# Redesigning a nanobody against a VapC toxin

The target is a type II toxin-antitoxin system VapC family toxin from Alphaproteobacteria.

Target sequence: MSIAVLDSSAFLALVYGETGGEIVAERCRNGLMSTVNYSEVLTKQVERSQLGGAVTRYAKFLEIAIVDFDRELAEATAQLRRITRDRGLSFGDRACLALAIREKGYVLTADQAWKGLDVGCDIEMIR

Starting nanobody, numbered sequentially rather than by an antibody scheme: QVQLVESGGGLVQPGRSLRLSCAASGYILSNSLTAWYRQAPGKQRELVASILGNIYTRYADSVKGRFTISRDNGKNTVYLQMNSLKPEDTAVYYCNVPPYDYWGQGTQVTVSS

A model of the two together, with the target as the first chain:
Amino acid sequence: MSIAVLDSSAFLALVYGETGGEIVAERCRNGLMSTVNYSEVLTKQVERSQLGGAVTRYAKFLEIAIVDFDRELAEATAQLRRITRDRGLSFGDRACLALAIREKGYVLTADQAWKGLDVGCDIEMIR
Amino acid sequence: QVQLVESGGGLVQPGRSLRLSCAASGYILSNSLTAWYRQAPGKQRELVASILGNIYTRYADSVKGRFTISRDNGKNTVYLQMNSLKPEDTAVYYCNVPPYDYWGQGTQVTVSS
């Protein structure tokens, strides 16, 4: 069974009740998130001045592993630039993708830029 | 504006049951992490149970096997079924939704002979 790897848009959809968050809830138990994407999601929490720790509580409840962005992932992330540039995937998007490829998982995303991307793992659009 | 309203508390004898309700308005609970906490006099507030979706639940060890959290999405309500109540379950029970840290005002449960 393939492991779900969450990009920031998917996790935010879950935490803040956005369209597609219900799909994330069904898929993401025991899933993975890169520390890069975790930082992006925490940044949104900071920007919204939220003190309740929702990001941490959801991650803990669902047993989502926050995986350190190591040298191997940094190199893989850089290599993905060539095949993702035309779609405008950010550094964080490529970090998510690198993790999913390494772990033989698939990506959950809300970002339409990912649709139809042929990059070495499956991608599920949540909306 | 968001409101969470707890109800169903009361005074009961040990061994009996109560069902607490947390009804939400201005916020949709169906895919939110919703939790019950309790606070006894002189003690810190503690997590009792939490639910995400209709199938992911977690419980404090002290209540496992006795309490069941559930939701009715049609009524936008989360429930806590409390069976085999003990005096140590005496507390004010609060429901909580983590985004924006919404809390209800609480409902008192008292278990005594």
């Amino acid at each position: 069974m393939s492991i779900a790897v969450l990009d920031s848009s998917a996790f935010l959809a879950l935490v803040y009740g956005e369209t597609g968050g219900e799909i994330v809830a069904e898929r993401c138990r025991n899933g993975l998130m890169s520390t890069v994407n975790y930082s992006e999601v925490l940044t949104k929490q900071v920007e919204r001045s939220q003190l309740g720790g929702a990001v941490t509580r959801y991650a803990k409840f669902l047993e989502i592993a926050i995986v350190d962005f190591d040298r191997e992932l940094a190199e893989a992330t850089a290599q993905l630039r060539r095949i993702t540039r035309d779609r405008g995937l950010s550094f964080g998007d490529r970090a998510c993708l690198a993790l999913a490829i390494r772990e033989k998982g698939y990506v959950l995303t809300a970002d339409q830029a990912w649709k139809g991307l042929d990059v070495g793992c499956d991608i599920e659009m949540i909306r | 504006q968001v409101q969470l309203v707890e109800s169903g508390g009361g005074l009961v004898q040990p061994g009996r049951s109560l069902r607490l309700s947390c009804a939400a308005s201005g916020y949709i609970l169906s895919n939110s992490l919703t939790a019950w906490y309790r606070q006894a006099p002189g003690k810190q507030r503690e997590l009792v149970a939490s639910i995400l979706g209709n199938i992911y639940t977690r419980y404090a060890d002290s209540v496992k096997g006795r309490f069941t959290i559930s939701r009715d999405n049609g009524k936008n309500t989360v429930y806590l079924q409390m069976n085999s109540l003990k005096p140590e379950d005496t507390a004010v029970y609060y429901c909580n939704v983590p985004p924006y840290d919404y809390w209800g005002q609480g409902t008192q449960v008292t278990v005594s002979s």

However plausible they look, the structures and binding effects described here are computed predictions, not measurements.

## Round 1

What does changing the nanobody's L to R at position 52, in CDR2, do?

Result: Predicted affinity falls sharply. In the parent, the best design so far, L52 nestles among target L14, Y58, F61 and L62. The variant has no reliable pose, probably because this hydrophobic patch accommodates a long, charged side chain poorly.

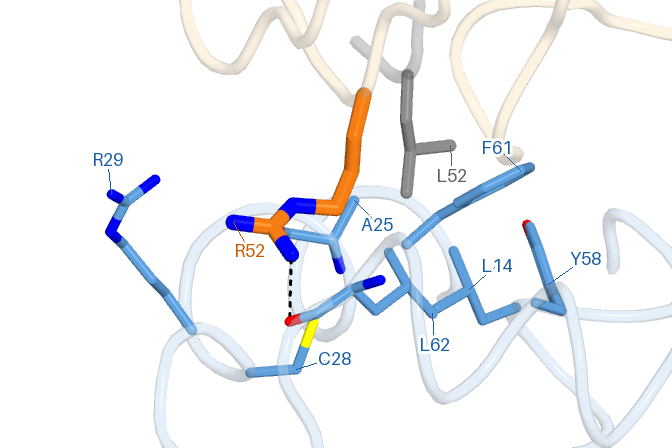
L (gray) to R (orange) at position 52, with target residues including L14, Y58, F61 and L62 in blue. Dashes in these pictures mark polar contacts in a single prediction; the description keeps to bonds found in a majority of the models.

## Round 2

What about L to D at position 52?

Result: Again predicted affinity falls steeply, and no dependable pose emerges. With both charges disfavored, the patch around target F61 appears to need leucine's nonpolar surface.

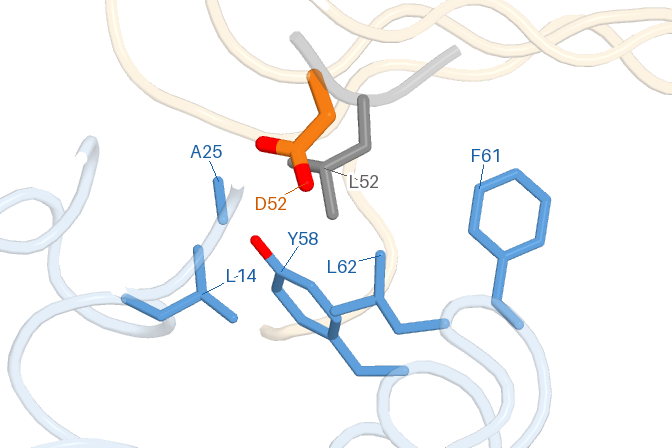
L to D at position 52, beside target L14, Y58, F61 and L62.

## Round 3

What follows from L to F at position 33, in CDR1, with L to V at position 52?

Result: Predicted affinity falls a long way. The parent's L33 touches target R57, Y58 and F61 and makes a backbone hydrogen bond to Y58. Enlarging one leucine while shortening the other may spoil their joint fit, but the pose is uncertain and neither mutation is isolated.

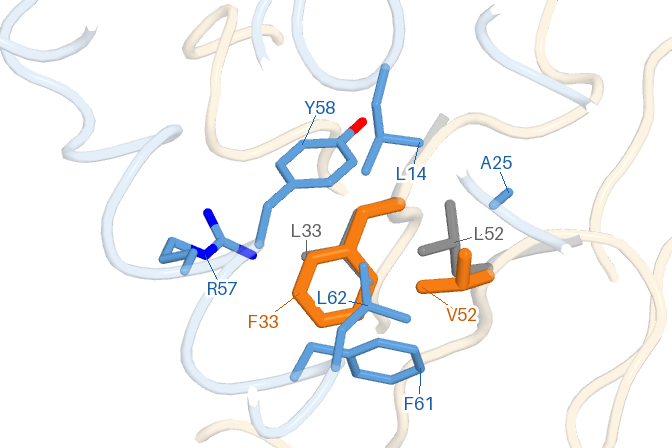
L to F at position 33 and L to V at position 52, overlaid on the parent's pose near target Y58 and F61.

## Round 4

How does Y to H at position 56, in CDR2, fare?

Result: Predicted affinity holds about level, and the parent stays. Histidine keeps tyrosine's contacts with target R29, F61 and L62, while its hydrogen bond moves from the backbone of target E26 to that of A25. A smaller aromatic ring seems sufficient.

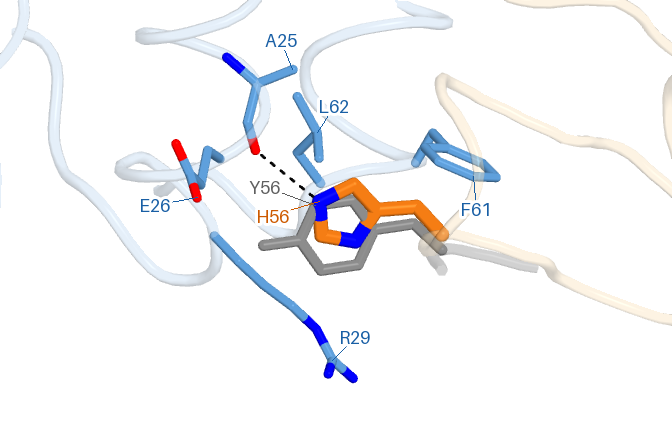
Y to H at position 56, with target A25, E26, R29 and F61.

## Round 5

What is the effect of R to M at position 58, in CDR2?

Result: Predicted affinity falls. Although near the target's positive R29, the parent's R58 forms a salt bridge with target E63, rests against F61 and hydrogen-bonds to its backbone. Methionine's side chain can make neither polar link, which may explain the lack of a trustworthy pose.

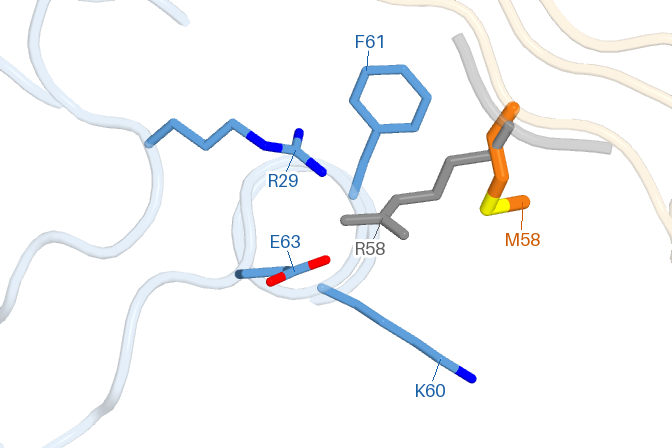
R to M at position 58, near target R29, F61 and E63.

## Round 6

What happens with D to W at position 101, in CDR3?

Result: Predicted affinity falls heavily. The parent's D101 lies against target G52, whereas the variant cannot be placed reliably. Tryptophan's bulk or the lost negative charge near target R57 could be responsible.

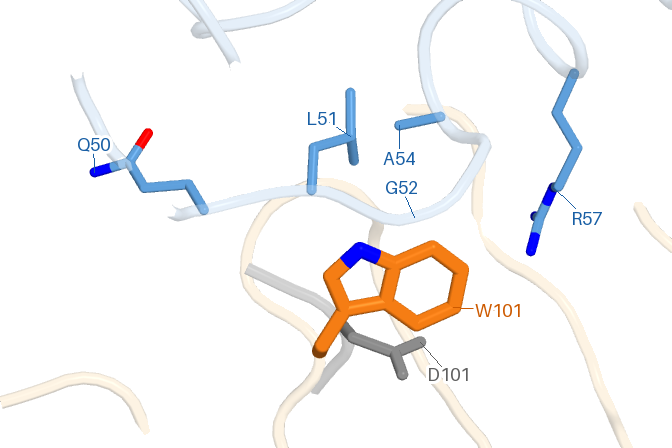
D to W at position 101, with target G52, A54 and R57.

## Round 7

How does R to F at position 58 compare with the parent?

Result: Predicted affinity falls, and the pose is unresolved. Like methionine, phenylalanine offers nonpolar surface but no salt bridge to target E63, suggesting that arginine's polar end matters.

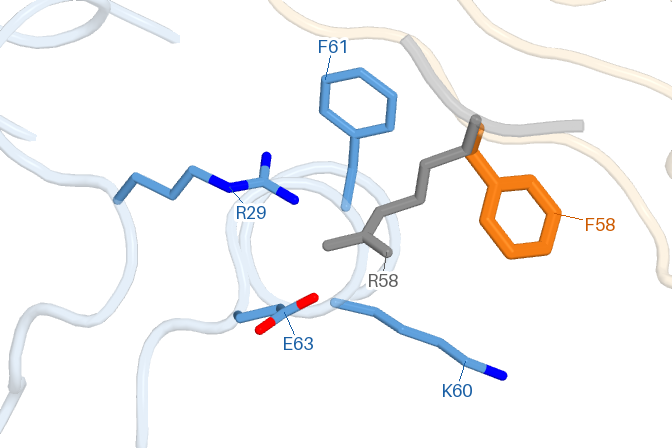
R to F at position 58, beside target R29, F61 and E63.

## Round 8

What does L to V at position 33 do?

Result: There is a large fall in predicted affinity, with no convincing pose. Valine is hydrophobic too, but shorter and branched nearer the backbone, so it may not reach target Y58 and F61 as leucine does.

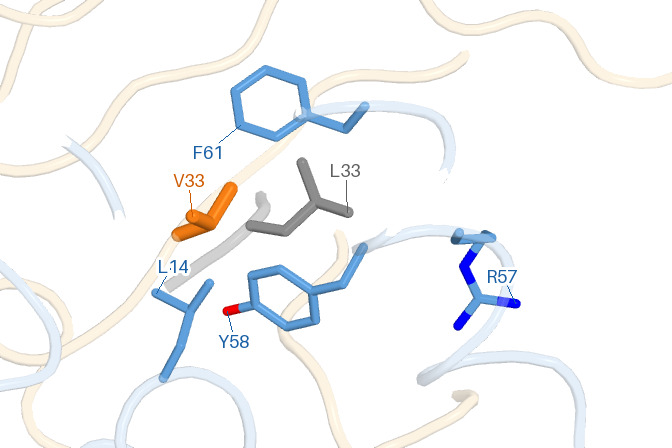
L to V at position 33, near target R57, Y58 and F61.

## Round 9

What about P to V at position 98, in CDR3?

Result: Predicted affinity rises, and this variant becomes the parent. Valine keeps proline's contacts with target A54 and R57 and adds Y58. That extra nonpolar contact plausibly outweighs the loss of nanobody Y56's hydrogen bond to the target E26 backbone.

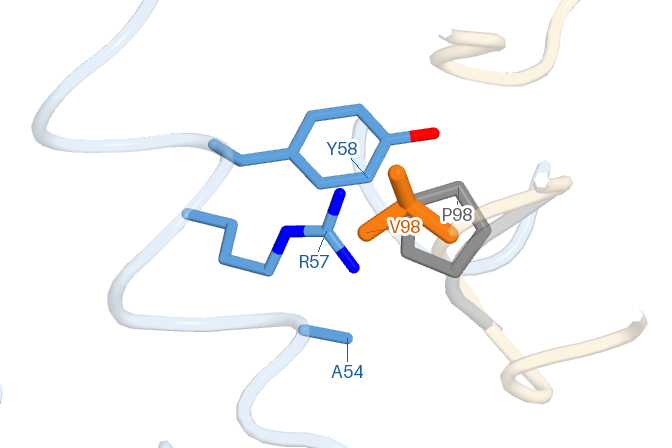
P to V at position 98, with target A54, R57 and Y58.

## Round 10

What comes of S to Y at position 50, in CDR2, plus V to Y at position 98?

Result: Predicted affinity falls sharply. The parent's small S50 already meets target F61, and its V98 meets target A54, R57 and Y58. Either new ring might crowd the interface, though there is no reliable pose to show it.

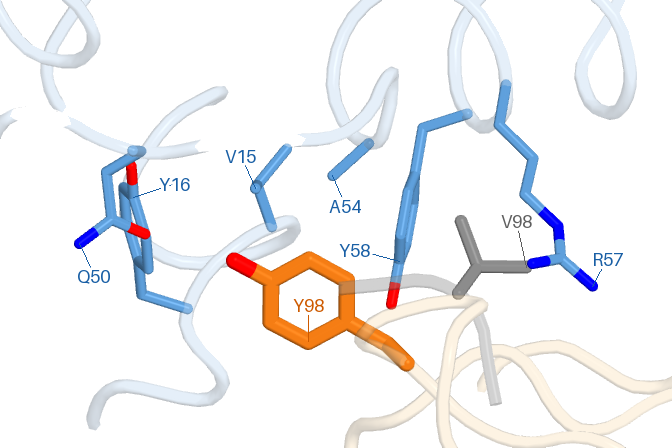
V to Y at position 98, near target A54, R57 and Y58.

## Round 11

How does L to A at position 33 combine with R to E at position 58?

Result: Predicted affinity falls steeply, leaving the pose in doubt. Alanine removes most of the side chain touching target Y58 and F61, while glutamate puts a like charge where arginine pairs with target E63. Either could contribute.

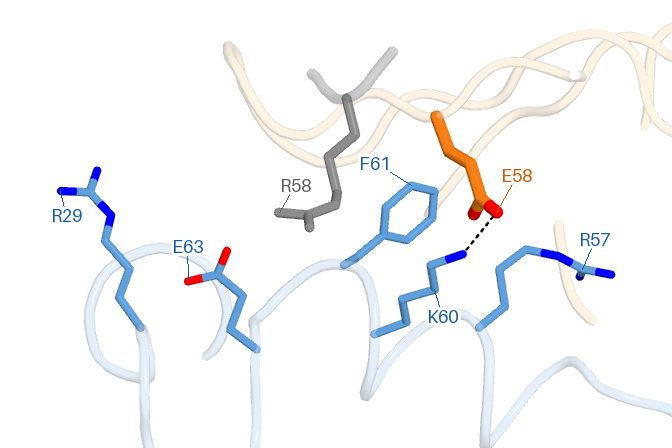
R to E at position 58, with target R29, F61 and E63.

## Round 12

What follows from Y to V at position 100, in CDR3?

Result: Predicted affinity falls greatly. Tyrosine lies against target Y16 and Q50, but valine only grazes Q50. Nanobody P99 gains contact with target V15, apparently too little to replace the ring's reach.

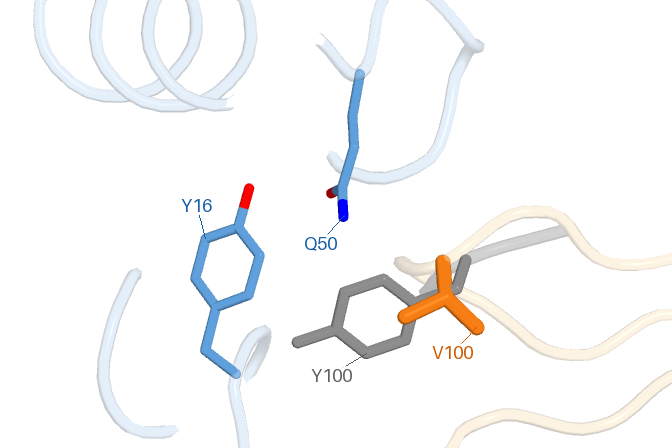
Y to V at position 100, beside target Y16 and Q50.

## Round 13

How does P to L at position 99, in CDR3, fare?

Result: Predicted affinity is essentially unchanged, so the parent stays. Leucine trades proline's contact with target Y58 for V15 and Y16. Nanobody R58, Y100 and D101 lose packing against target E63, Y16 and G52 respectively, so gains and losses may cancel.

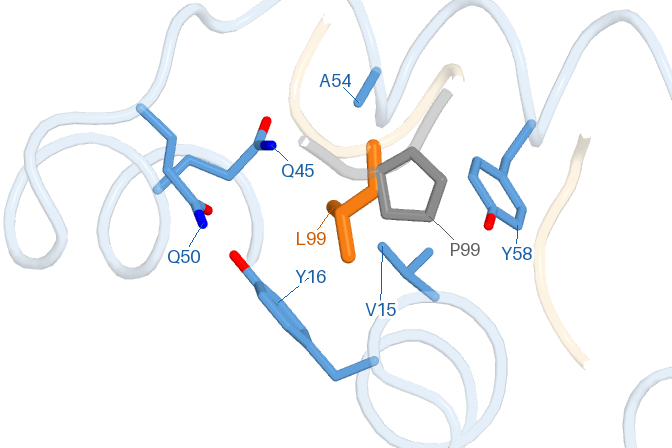
P to L at position 99, with target V15, Y16 and Y58.

## Round 14

What about L to Q at position 52 with N to Y at position 96, in CDR3?

Result: Predicted affinity falls. Polar glutamine only brushes target L14 and Y58, giving up leucine's hydrophobic contacts, and tyrosine loses asparagine's hydrogen bond to target R57. The nanobody shifts, its L47 meeting target F61 as its Y56 leaves F61 and L62. The two mutations' effects cannot be separated.

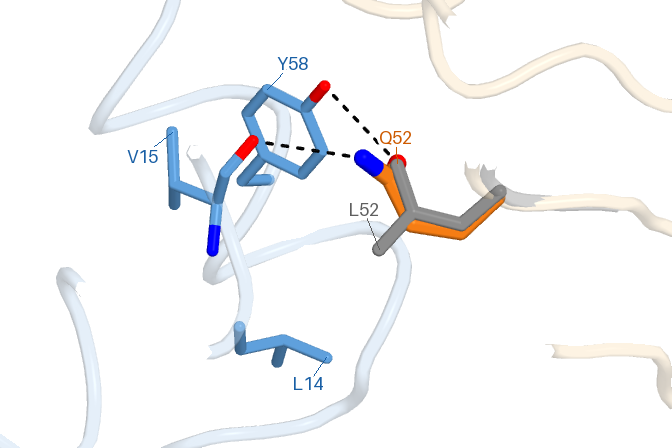
L to Q at position 52, with the parent overlaid on the new pose near target L14, V15 and Y58.

## Round 15

What does G to Y at position 53, in CDR2, do?

Result: Predicted affinity rises, and the mutation is carried forward. Glycine makes no lasting contact, whereas tyrosine lies along target G21, E22 and A25 and hydrogen-bonds to the E22 backbone. Covering this helical surface probably helps, as may new contacts from nanobody I55 to target E26 and nanobody P99 to target Y16.

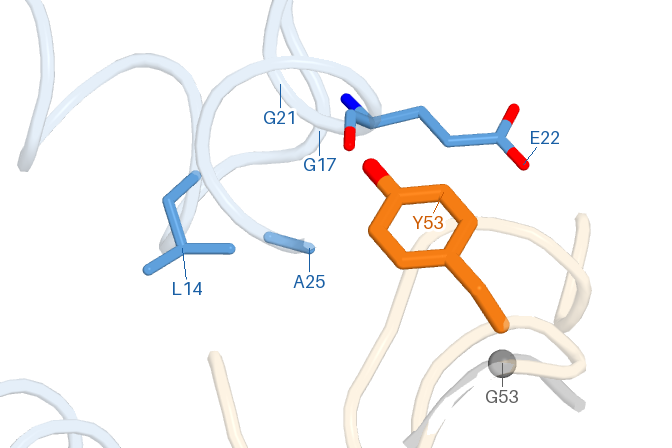
G to Y at position 53, beside target G21, E22 and A25.

## Round 16

What happens with S to G at position 50 and L to F at position 52?

Result: Predicted affinity falls far below the parent's. Glycine scarcely reaches target F61, and phenylalanine meets target L14 and L62 but leaves Y58 and F61. The pose shifts, and despite some new contacts, nanobody L33, Y37 and Y53 lose hydrogen bonds to target Y58, R57 and E22 respectively. Shape seems to matter alongside hydrophobicity.

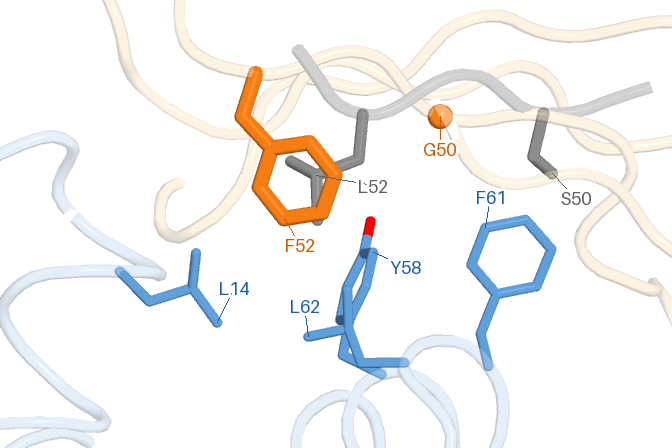
S to G at position 50 and L to F at position 52, with target L14, Y58, F61 and L62.

## Round 17

What comes of N to T at position 54, in CDR2, plus P to L at position 99?

Result: Predicted affinity rises, and both mutations join the parent. Position 54 makes no steady contact before or after, while leucine keeps target Y16 and swaps Y58 for V15. Nanobody Y56 takes over from I55 against target E26 but loses a hydrogen bond to target A25. Since leucine alone is neutral on the earlier parent in round 13, these contacts do not clearly explain the gain.

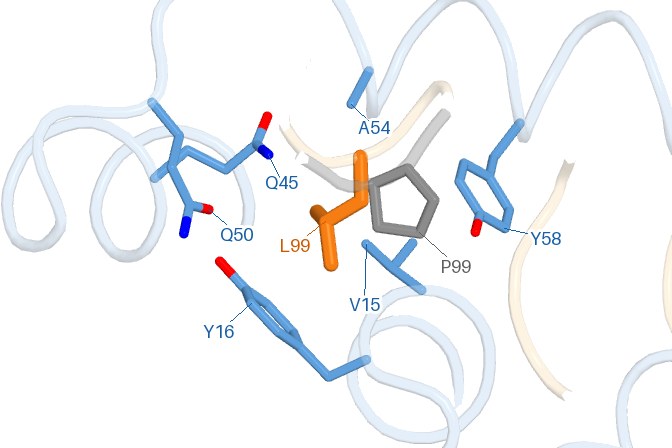
P to L at position 99, near target V15, Y16 and Y58.

## Round 18

How does Y to L at position 56 fare?

Result: Predicted affinity falls. Leucine keeps contact with target A25 and F61 but loses E26. Nanobody I55 picks up that contact and L52 repacks, apparently without making up for the flat ring.

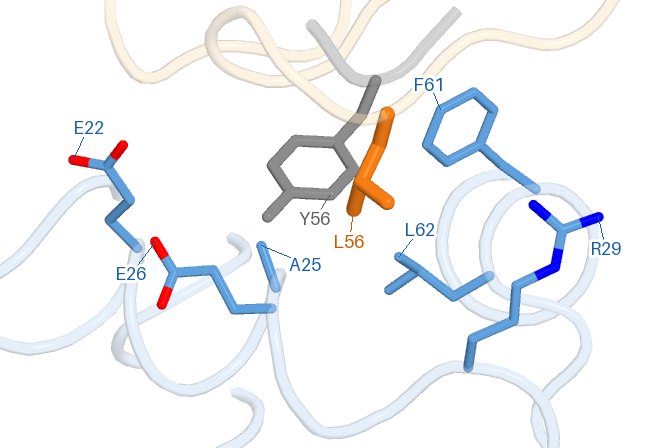
Y to L at position 56, with target A25, E26 and F61.

## Round 19

What about Y to I at position 56?

Result: Here too predicted affinity falls. Isoleucine likewise touches target A25 and F61 but misses E26. Together with histidine's neutral outcome earlier, this suggests a preference for an aromatic ring that can hydrogen-bond.

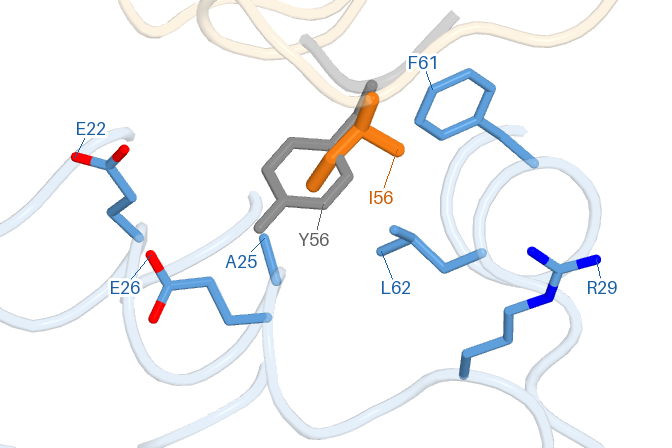
Y to I at position 56, beside target A25, E26 and F61.

## What the predictions favor

The best design comes from round 17, with predicted affinity far above the start. It carries G to Y at position 53, N to T at position 54, P to V at position 98 and P to L at position 99.

Final sequence: QVQLVESGGGLVQPGRSLRLSCAASGYILSNSLTAWYRQAPGKQRELVASILYTIYTRYADSVKGRFTISRDNGKNTVYLQMNSLKPEDTAVYYCNVVLYDYWGQGTQVTVSS

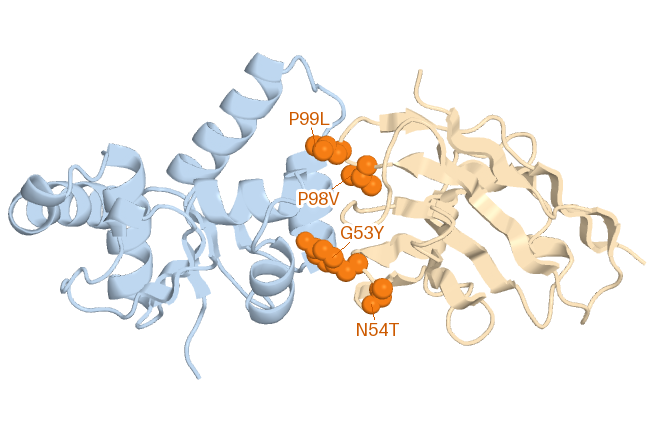
The final complex, with the target pale blue, the nanobody pale orange and mutated side chains as orange spheres.

The predictions favor a closely fitted hydrophobic core around target Y58, F61 and L62, with leucines at nanobody positions 33 and 52. Around it, they favor valine at 98, tyrosines at 53 and 100, and a polar aromatic ring at 56. Position 99 accepts proline or leucine.

Polar links frame this core in the final model. Nanobody R58 pairs with target E63, while nanobody Y37 and N96 hydrogen-bond to target R57 and D101 forms a salt bridge with it. The predictions argue against charge at 52, shorter side chains at 33 or 100, aliphatic replacements at 56, nonpolar replacements at 58 and tryptophan at 101. They favor keeping the core intact and adding contacts at its edges.